# Antibody substitutions at a loop of the ribonuclease P protein component

An aspartate in a target loop, ringed by hydrogen bonds from the antibody heavy chain, was the most distinctive residue of this site. The target was the ribonuclease P protein component from Alphaproteobacteria, and the binder was an antibody Fv. All structures were computed, and every outcome rests on a predicted interface score, untested by experiment.

Target sequence: MTHLERLRIRPDFLAAAKGEKKPMPGLVLQARVNSDHNHIRYGLTTSKKVGNAVARNRVRRRLRVAAEQILPHSGRRGFDYVLIGRQATLARTFRDLLKDLESAIKRIHVTPQGTQNAPQGNVSSNSDLNKRS

Starting design: VH: DVQLQESGPSLVKPSQTLSLTCSVTGDSITSKSWSWIRKFPGNRLEYMGYVYYTGKLYYNPSLKSRISITRDTSKNQYYLDLNSVTTEDTATYYCANRGLDYWGQGTLVTVSA VL: DIVLTQSPATLSVTPGNSVSLSCRASQSVENLLHWYQQKSHESPRLLIKAATIRASGIPSRFSGSGSGTDFTLSINSVETEDFGMYFCQQNLKDISTFGGGTKLEIK

Numbering runs sequentially along each chain. Binder residues are marked heavy-chain or light-chain, and unmarked residues belong to the target. Initially, the heavy chain held the aspartate, D36, and reached E5 and H39, while the light chain met V33, S35, N38 and R77. Each candidate was built on, and compared with, the best design so far.

## 1. Heavy-chain S31T and light-chain I53Y

Heavy-chain S31 in CDR-H1 grazed I9, and light-chain I53 in CDR-L2 rested against V33. The candidate was superior by the score, and both substitutions were carried forward. The threonine packed against I9, while the tyrosine covered both V33 and F79. An added methyl and an aromatic ring plausibly buried more hydrophobic surface, although their contributions could not be separated.

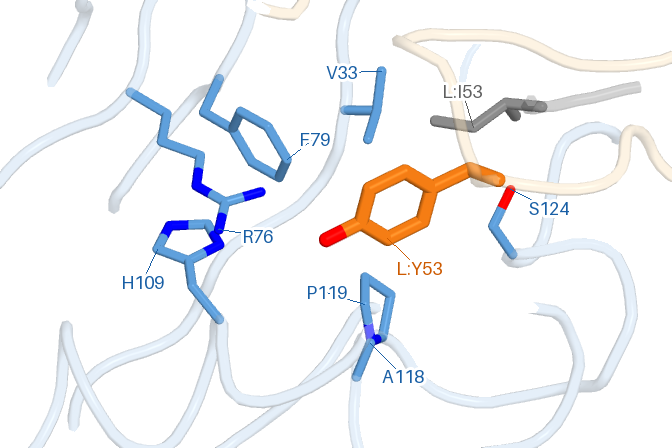
Light-chain I53Y is shown with target residues including V33, F79 and H109, with the old side chain gray, the new one orange and the target's residues blue. Dashes in these pictures mark polar contacts in a single prediction; the description keeps to bonds found in a majority of the models.

## 2. Heavy-chain D101N and light-chain S56F

Heavy-chain D101 in CDR-H3 lay near the similarly charged D36, while light-chain S56 in CDR-L2 had no stable partner. Predicted affinity was essentially unchanged, and neither substitution was kept. Neither new residue engaged the target steadily. The asparagine removed an apparent repulsion, which may have cost little in the first place.

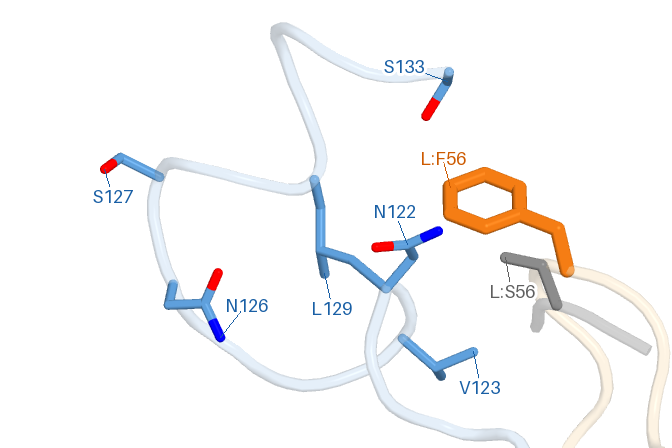
Light-chain S56F is shown with target residues including N122, V123 and N126.

## 3. Heavy-chain R98G and light-chain S56N

Heavy-chain R98 in CDR-H3 lay against D36 and hydrogen-bonded to its backbone, whereas light-chain S56 was unengaged. The score stayed level, so the pair was set aside. The glycine bonded to D36 through its own backbone, the asparagine found no partner, and heavy-chain N97 lost its bond to D36. Main-chain bonding may have compensated for the missing arginine side chain.

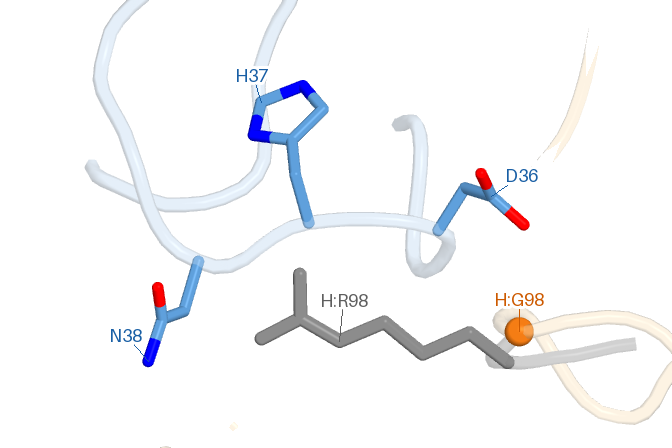
Heavy-chain R98G is shown with target D36, H37 and N38.

## 4. Light-chain A55I

Light-chain A55 in CDR-L2 made no lasting contact with the target. Its replacement was expected to hurt binding and was dropped. The isoleucine only brushed N117, and light-chain R54 lost its packing against G114. That loss also occurred in neutral candidates, so the contacts did not explain the decline.

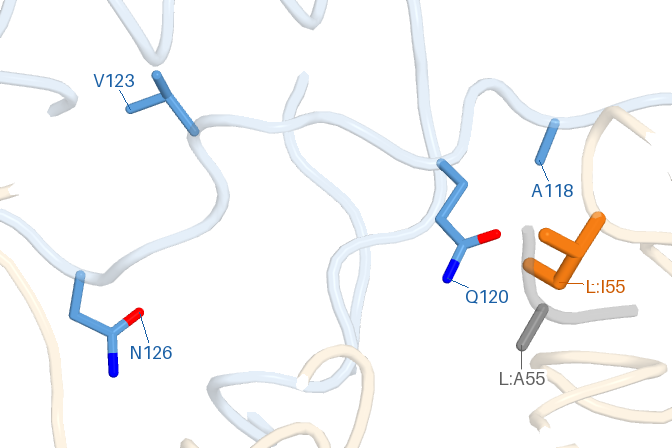
Light-chain A55I is shown with target A118, Q120, V123 and N126.

## 5. Heavy-chain Y53I and light-chain T52S

Heavy-chain Y53 in CDR-H2 hydrogen-bonded to E5, and light-chain T52 in CDR-L2 skimmed P112 and G114. This candidate was comparable by the score and was not retained. Both positions lost steady contact with the target. The tyrosine's bond therefore seemed dispensable, perhaps because heavy-chain Y52 also served E5.

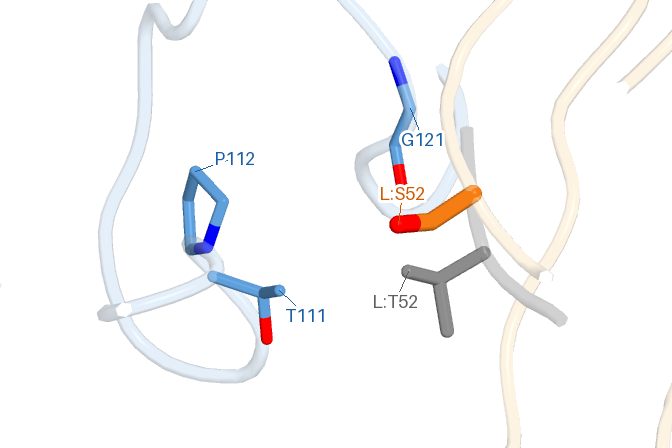
Light-chain T52S is shown with target T111, P112 and G121.

## 6. Heavy-chain S33A

Heavy-chain S33 in CDR-H1 formed a backbone hydrogen bond with D36. Predicted affinity held steady with alanine, and the serine stayed. The alanine made only glancing contact with D36, suggesting that the aspartate had enough other partners to spare this bond.

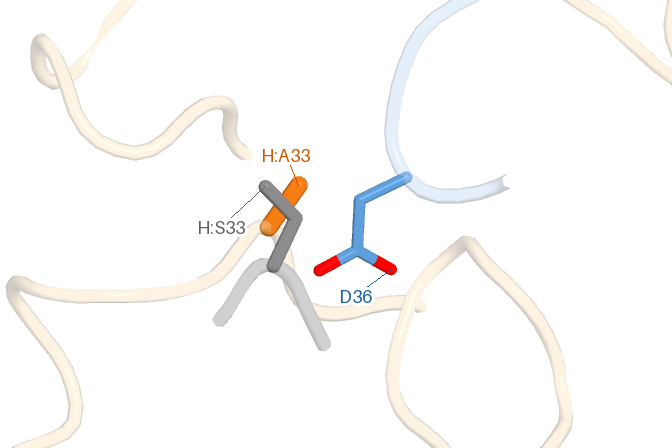
Heavy-chain S33A is shown with target D36.

## 7. Light-chain S56K

Light-chain S56 had no consistent target contact. Lysine was expected neither to help nor to hurt, and was not adopted. It too found no partner, although heavy-chain K32 settled against D36 as the pose shifted. Like the phenylalanine and asparagine before it, the lysine probably lay outside the working interface.

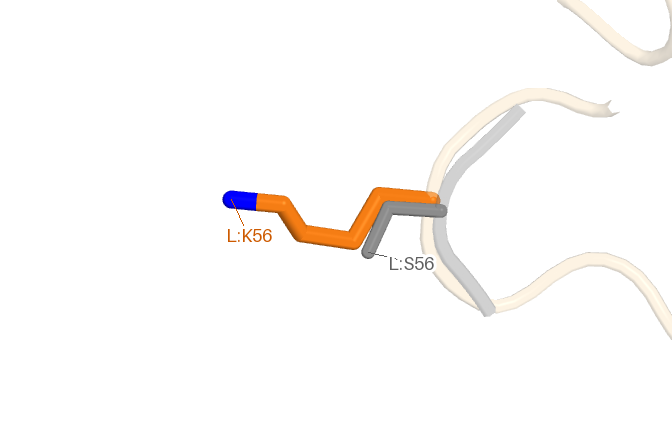
Light-chain S56K is shown with the old binder laid onto the new pose and no target residue close enough to be drawn.

## 8. Light-chain N31Y

Light-chain N31 in CDR-L1 lightly touched R76, R77 and F79. With tyrosine, predicted affinity rose, and the candidate became the best design so far. The ring packed against R76 and light-chain L92 gained packing against R77, although light-chain N91 lost its bond to N38. An aromatic face suits arginine's long chain and flat, charged tip, which probably accounted for the gain from this single substitution.

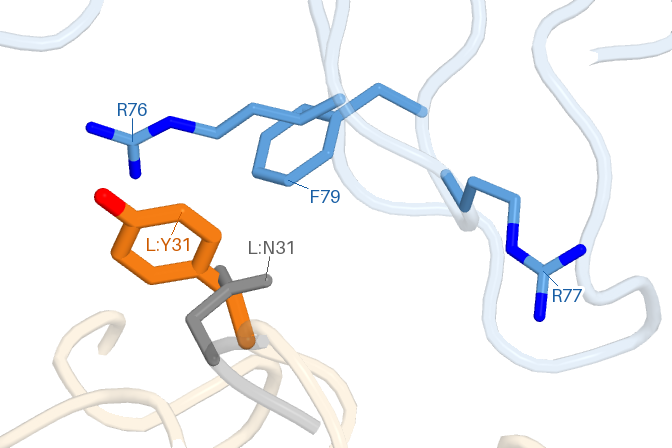
Light-chain N31Y is shown with target R76, R77 and F79.

## 9. Heavy-chain R98L and light-chain Y31R

Heavy-chain R98 contacted D36 and H37, and light-chain Y31 lay against R76. The candidate proved inferior by the score and was discarded. The leucine still packed against D36 and bonded to it through the backbone. The new arginine still met R76, but brought positive charges together. Repulsion was the likelier cause, since heavy-chain R98 had been removed without penalty in candidate 3, though neither substitution was tested alone.

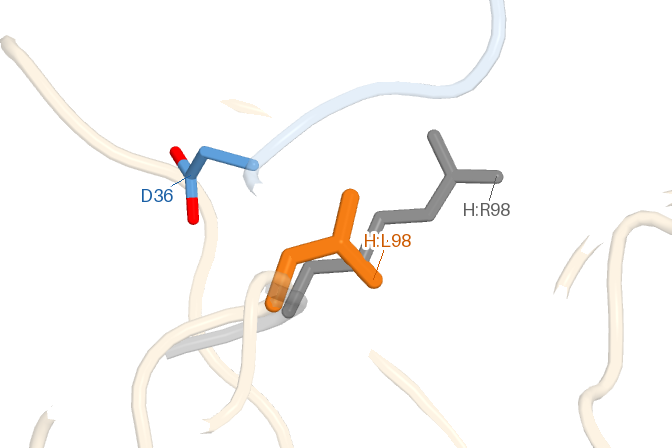
Heavy-chain R98L is shown with target D36, with the old binder laid onto the new pose.

## 10. Light-chain L32D and L92I

Light-chain L32 in CDR-L1 and L92 in CDR-L3 both packed against R77, and the latter's backbone bonded to N38. No appreciable change in predicted affinity followed, and both leucines remained. The isoleucine preserved its predecessor's contacts, while the aspartate merely grazed N38 and R77. It formed no salt bridge, so an opposite charge nearby was apparently not enough to bring a gain.

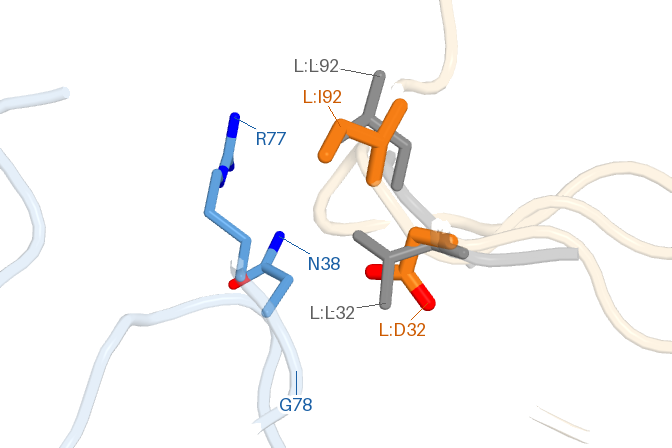
Light-chain L92I and L32D are shown with target N38, R77 and G78.

## 11. Heavy-chain S33H and light-chain H34Q

Heavy-chain S33 bonded to D36 through its backbone, and light-chain H34 in CDR-L1 just reached S35. By the score the candidate matched the best design so far, which stayed in place. In a different pose, the histidine kept the backbone bond and packed against D36, while the glutamine hydrogen-bonded to S35. The rearrangement may have offset these added contacts.

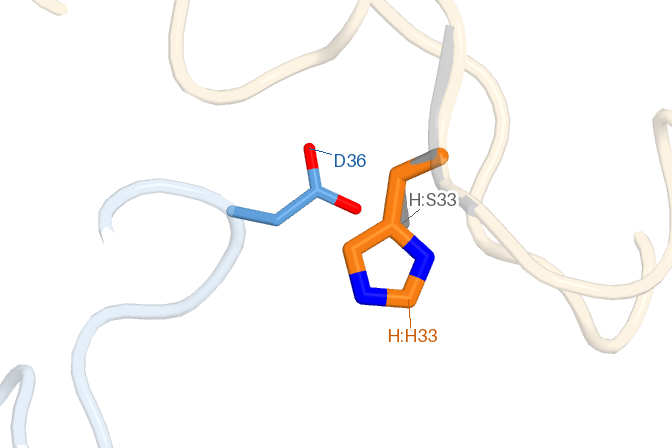
Heavy-chain S33H is shown with target D36, with the old binder laid onto the new pose.

## 12. Heavy-chain S33H and light-chain A50W

The same heavy-chain substitution beside D36 was paired with one at light-chain A50 in CDR-L2, which sat against V33 and F79. Predicted affinity fell sharply, and the pair was rejected. The histidine contacted D36 as in candidate 11. The tryptophan met V33, S35, H37, N38 and G78, bonding to the G78 backbone, but the antibody took a different pose. Because the histidine had been tolerated earlier, the likelier explanation was that tryptophan was too bulky for the space alanine had occupied.

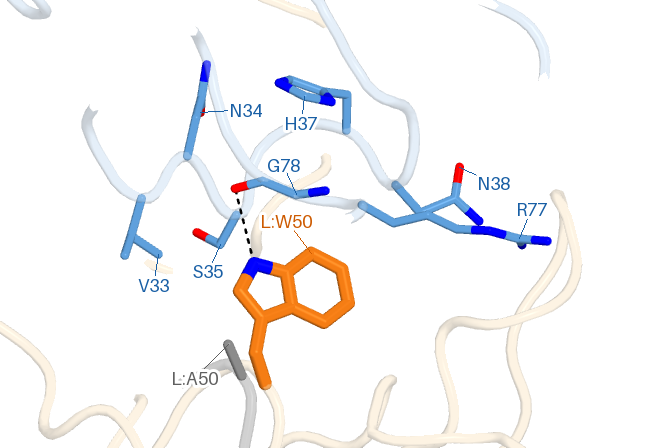
Light-chain A50W is shown with target residues including V33, S35, H37, N38 and G78, with the old binder laid onto the new pose.

## 13. Light-chain T52A and Y53F

Light-chain T52 brushed T111, while light-chain Y53 covered V33 and F79 and, in this design, hydrogen-bonded to H109. Together the substitutions were expected to hurt, and they were not kept. Both new residues packed against P112, and the phenylalanine retained V33 and F79 but lacked the hydroxyl for H109. Losing that bond may have mattered, although the alanine's effect was not isolated.

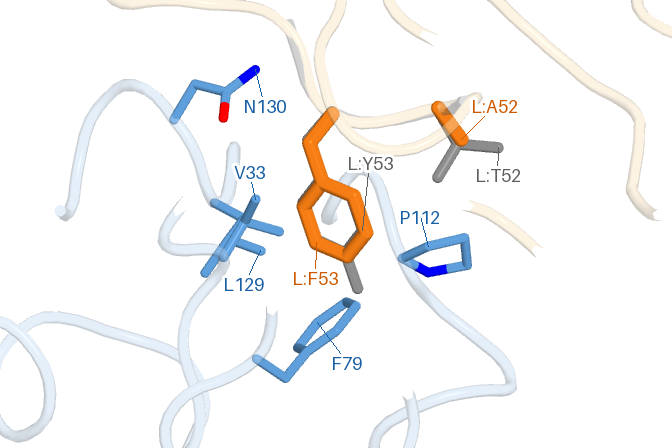
Light-chain Y53F and T52A are shown with target residues including V33, F79 and P112, with the old binder laid onto the new pose.

## 14. Heavy-chain L100A and light-chain D94H

Heavy-chain L100 in CDR-H3 had no steady partner, and light-chain D94 in CDR-L3 grazed N38. Predicted affinity rose, and both substitutions were carried forward. Neither position gained a contact, but heavy-chain Y52 now packed against H37, and heavy-chain D101 no longer lay close to D36. The benefit may have come indirectly from the shifted pose and could not be assigned to either substitution.

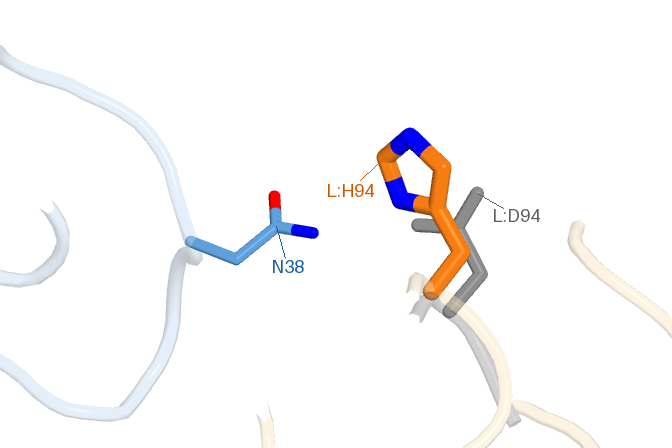
Light-chain D94H is shown with target N38.

## 15. Heavy-chain K32G and light-chain E30S

Heavy-chain K32 in CDR-H1 lightly touched D36, and light-chain E30 in CDR-L1 formed a salt bridge with R77. The candidate was far inferior by the score and was abandoned. The glycine still grazed D36, but the serine had no steady partner. Heavy-chain Y52 lost its packing on H37 and its bond to H39, and heavy-chain N97 its bond to D36. The broken salt bridge was a plausible cause, though glycine may also have loosened CDR-H1.

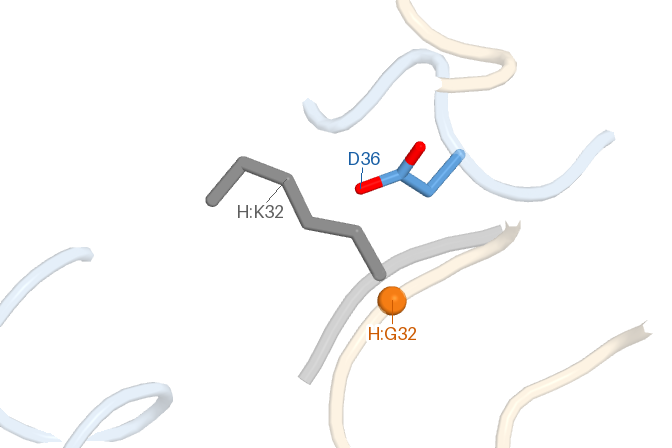
Heavy-chain K32G is shown with target D36.

## The best design

Candidate 14 was best overall, with a confidently predicted interface and a score far superior to the starting design's. It carried heavy-chain S31T and L100A and light-chain N31Y, I53Y and D94H.

Final design: VH: DVQLQESGPSLVKPSQTLSLTCSVTGDSITTKSWSWIRKFPGNRLEYMGYVYYTGKLYYNPSLKSRISITRDTSKNQYYLDLNSVTTEDTATYYCANRGADYWGQGTLVTVSA VL: DIVLTQSPATLSVTPGNSVSLSCRASQSVEYLLHWYQQKSHESPRLLIKAATYRASGIPSRFSGSGSGTDFTLSINSVETEDFGMYFCQQNLKHISTFGGGTKLEIK

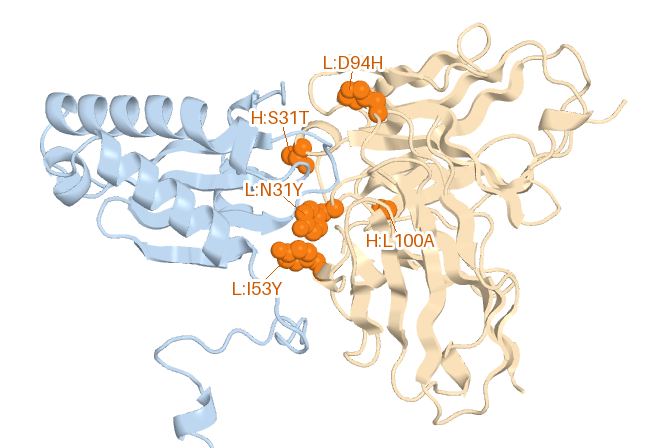
The whole final complex is shown with the target pale blue, the binder pale orange and the side chains that differ from the start as orange spheres.

## What the predictions favored

The modelled interface centred on D36, held by side-chain and backbone hydrogen bonds from heavy-chain S33, N97, R98 and G99, some of which could be spared. Heavy-chain Y52 bridged E5, H37 and H39, heavy-chain T31 packed against I9, and light-chain N91 and L92 bonded to S35 and N38.

On the light chain, the predictions favored an aromatic residue at position 31 against R76, the clearest isolated gain. With less certainty, they favored an acidic residue at position 30 reaching R77, and a small residue at position 50 alongside a tyrosine at 53 over V33 and F79. They argued against a positive charge facing R76, bulk at light-chain positions 50 and 55, and giving up the R77 salt bridge or the hydroxyl of light-chain Y53. Substitutions at light-chain position 56, which never engaged the target steadily, offered no predicted benefit.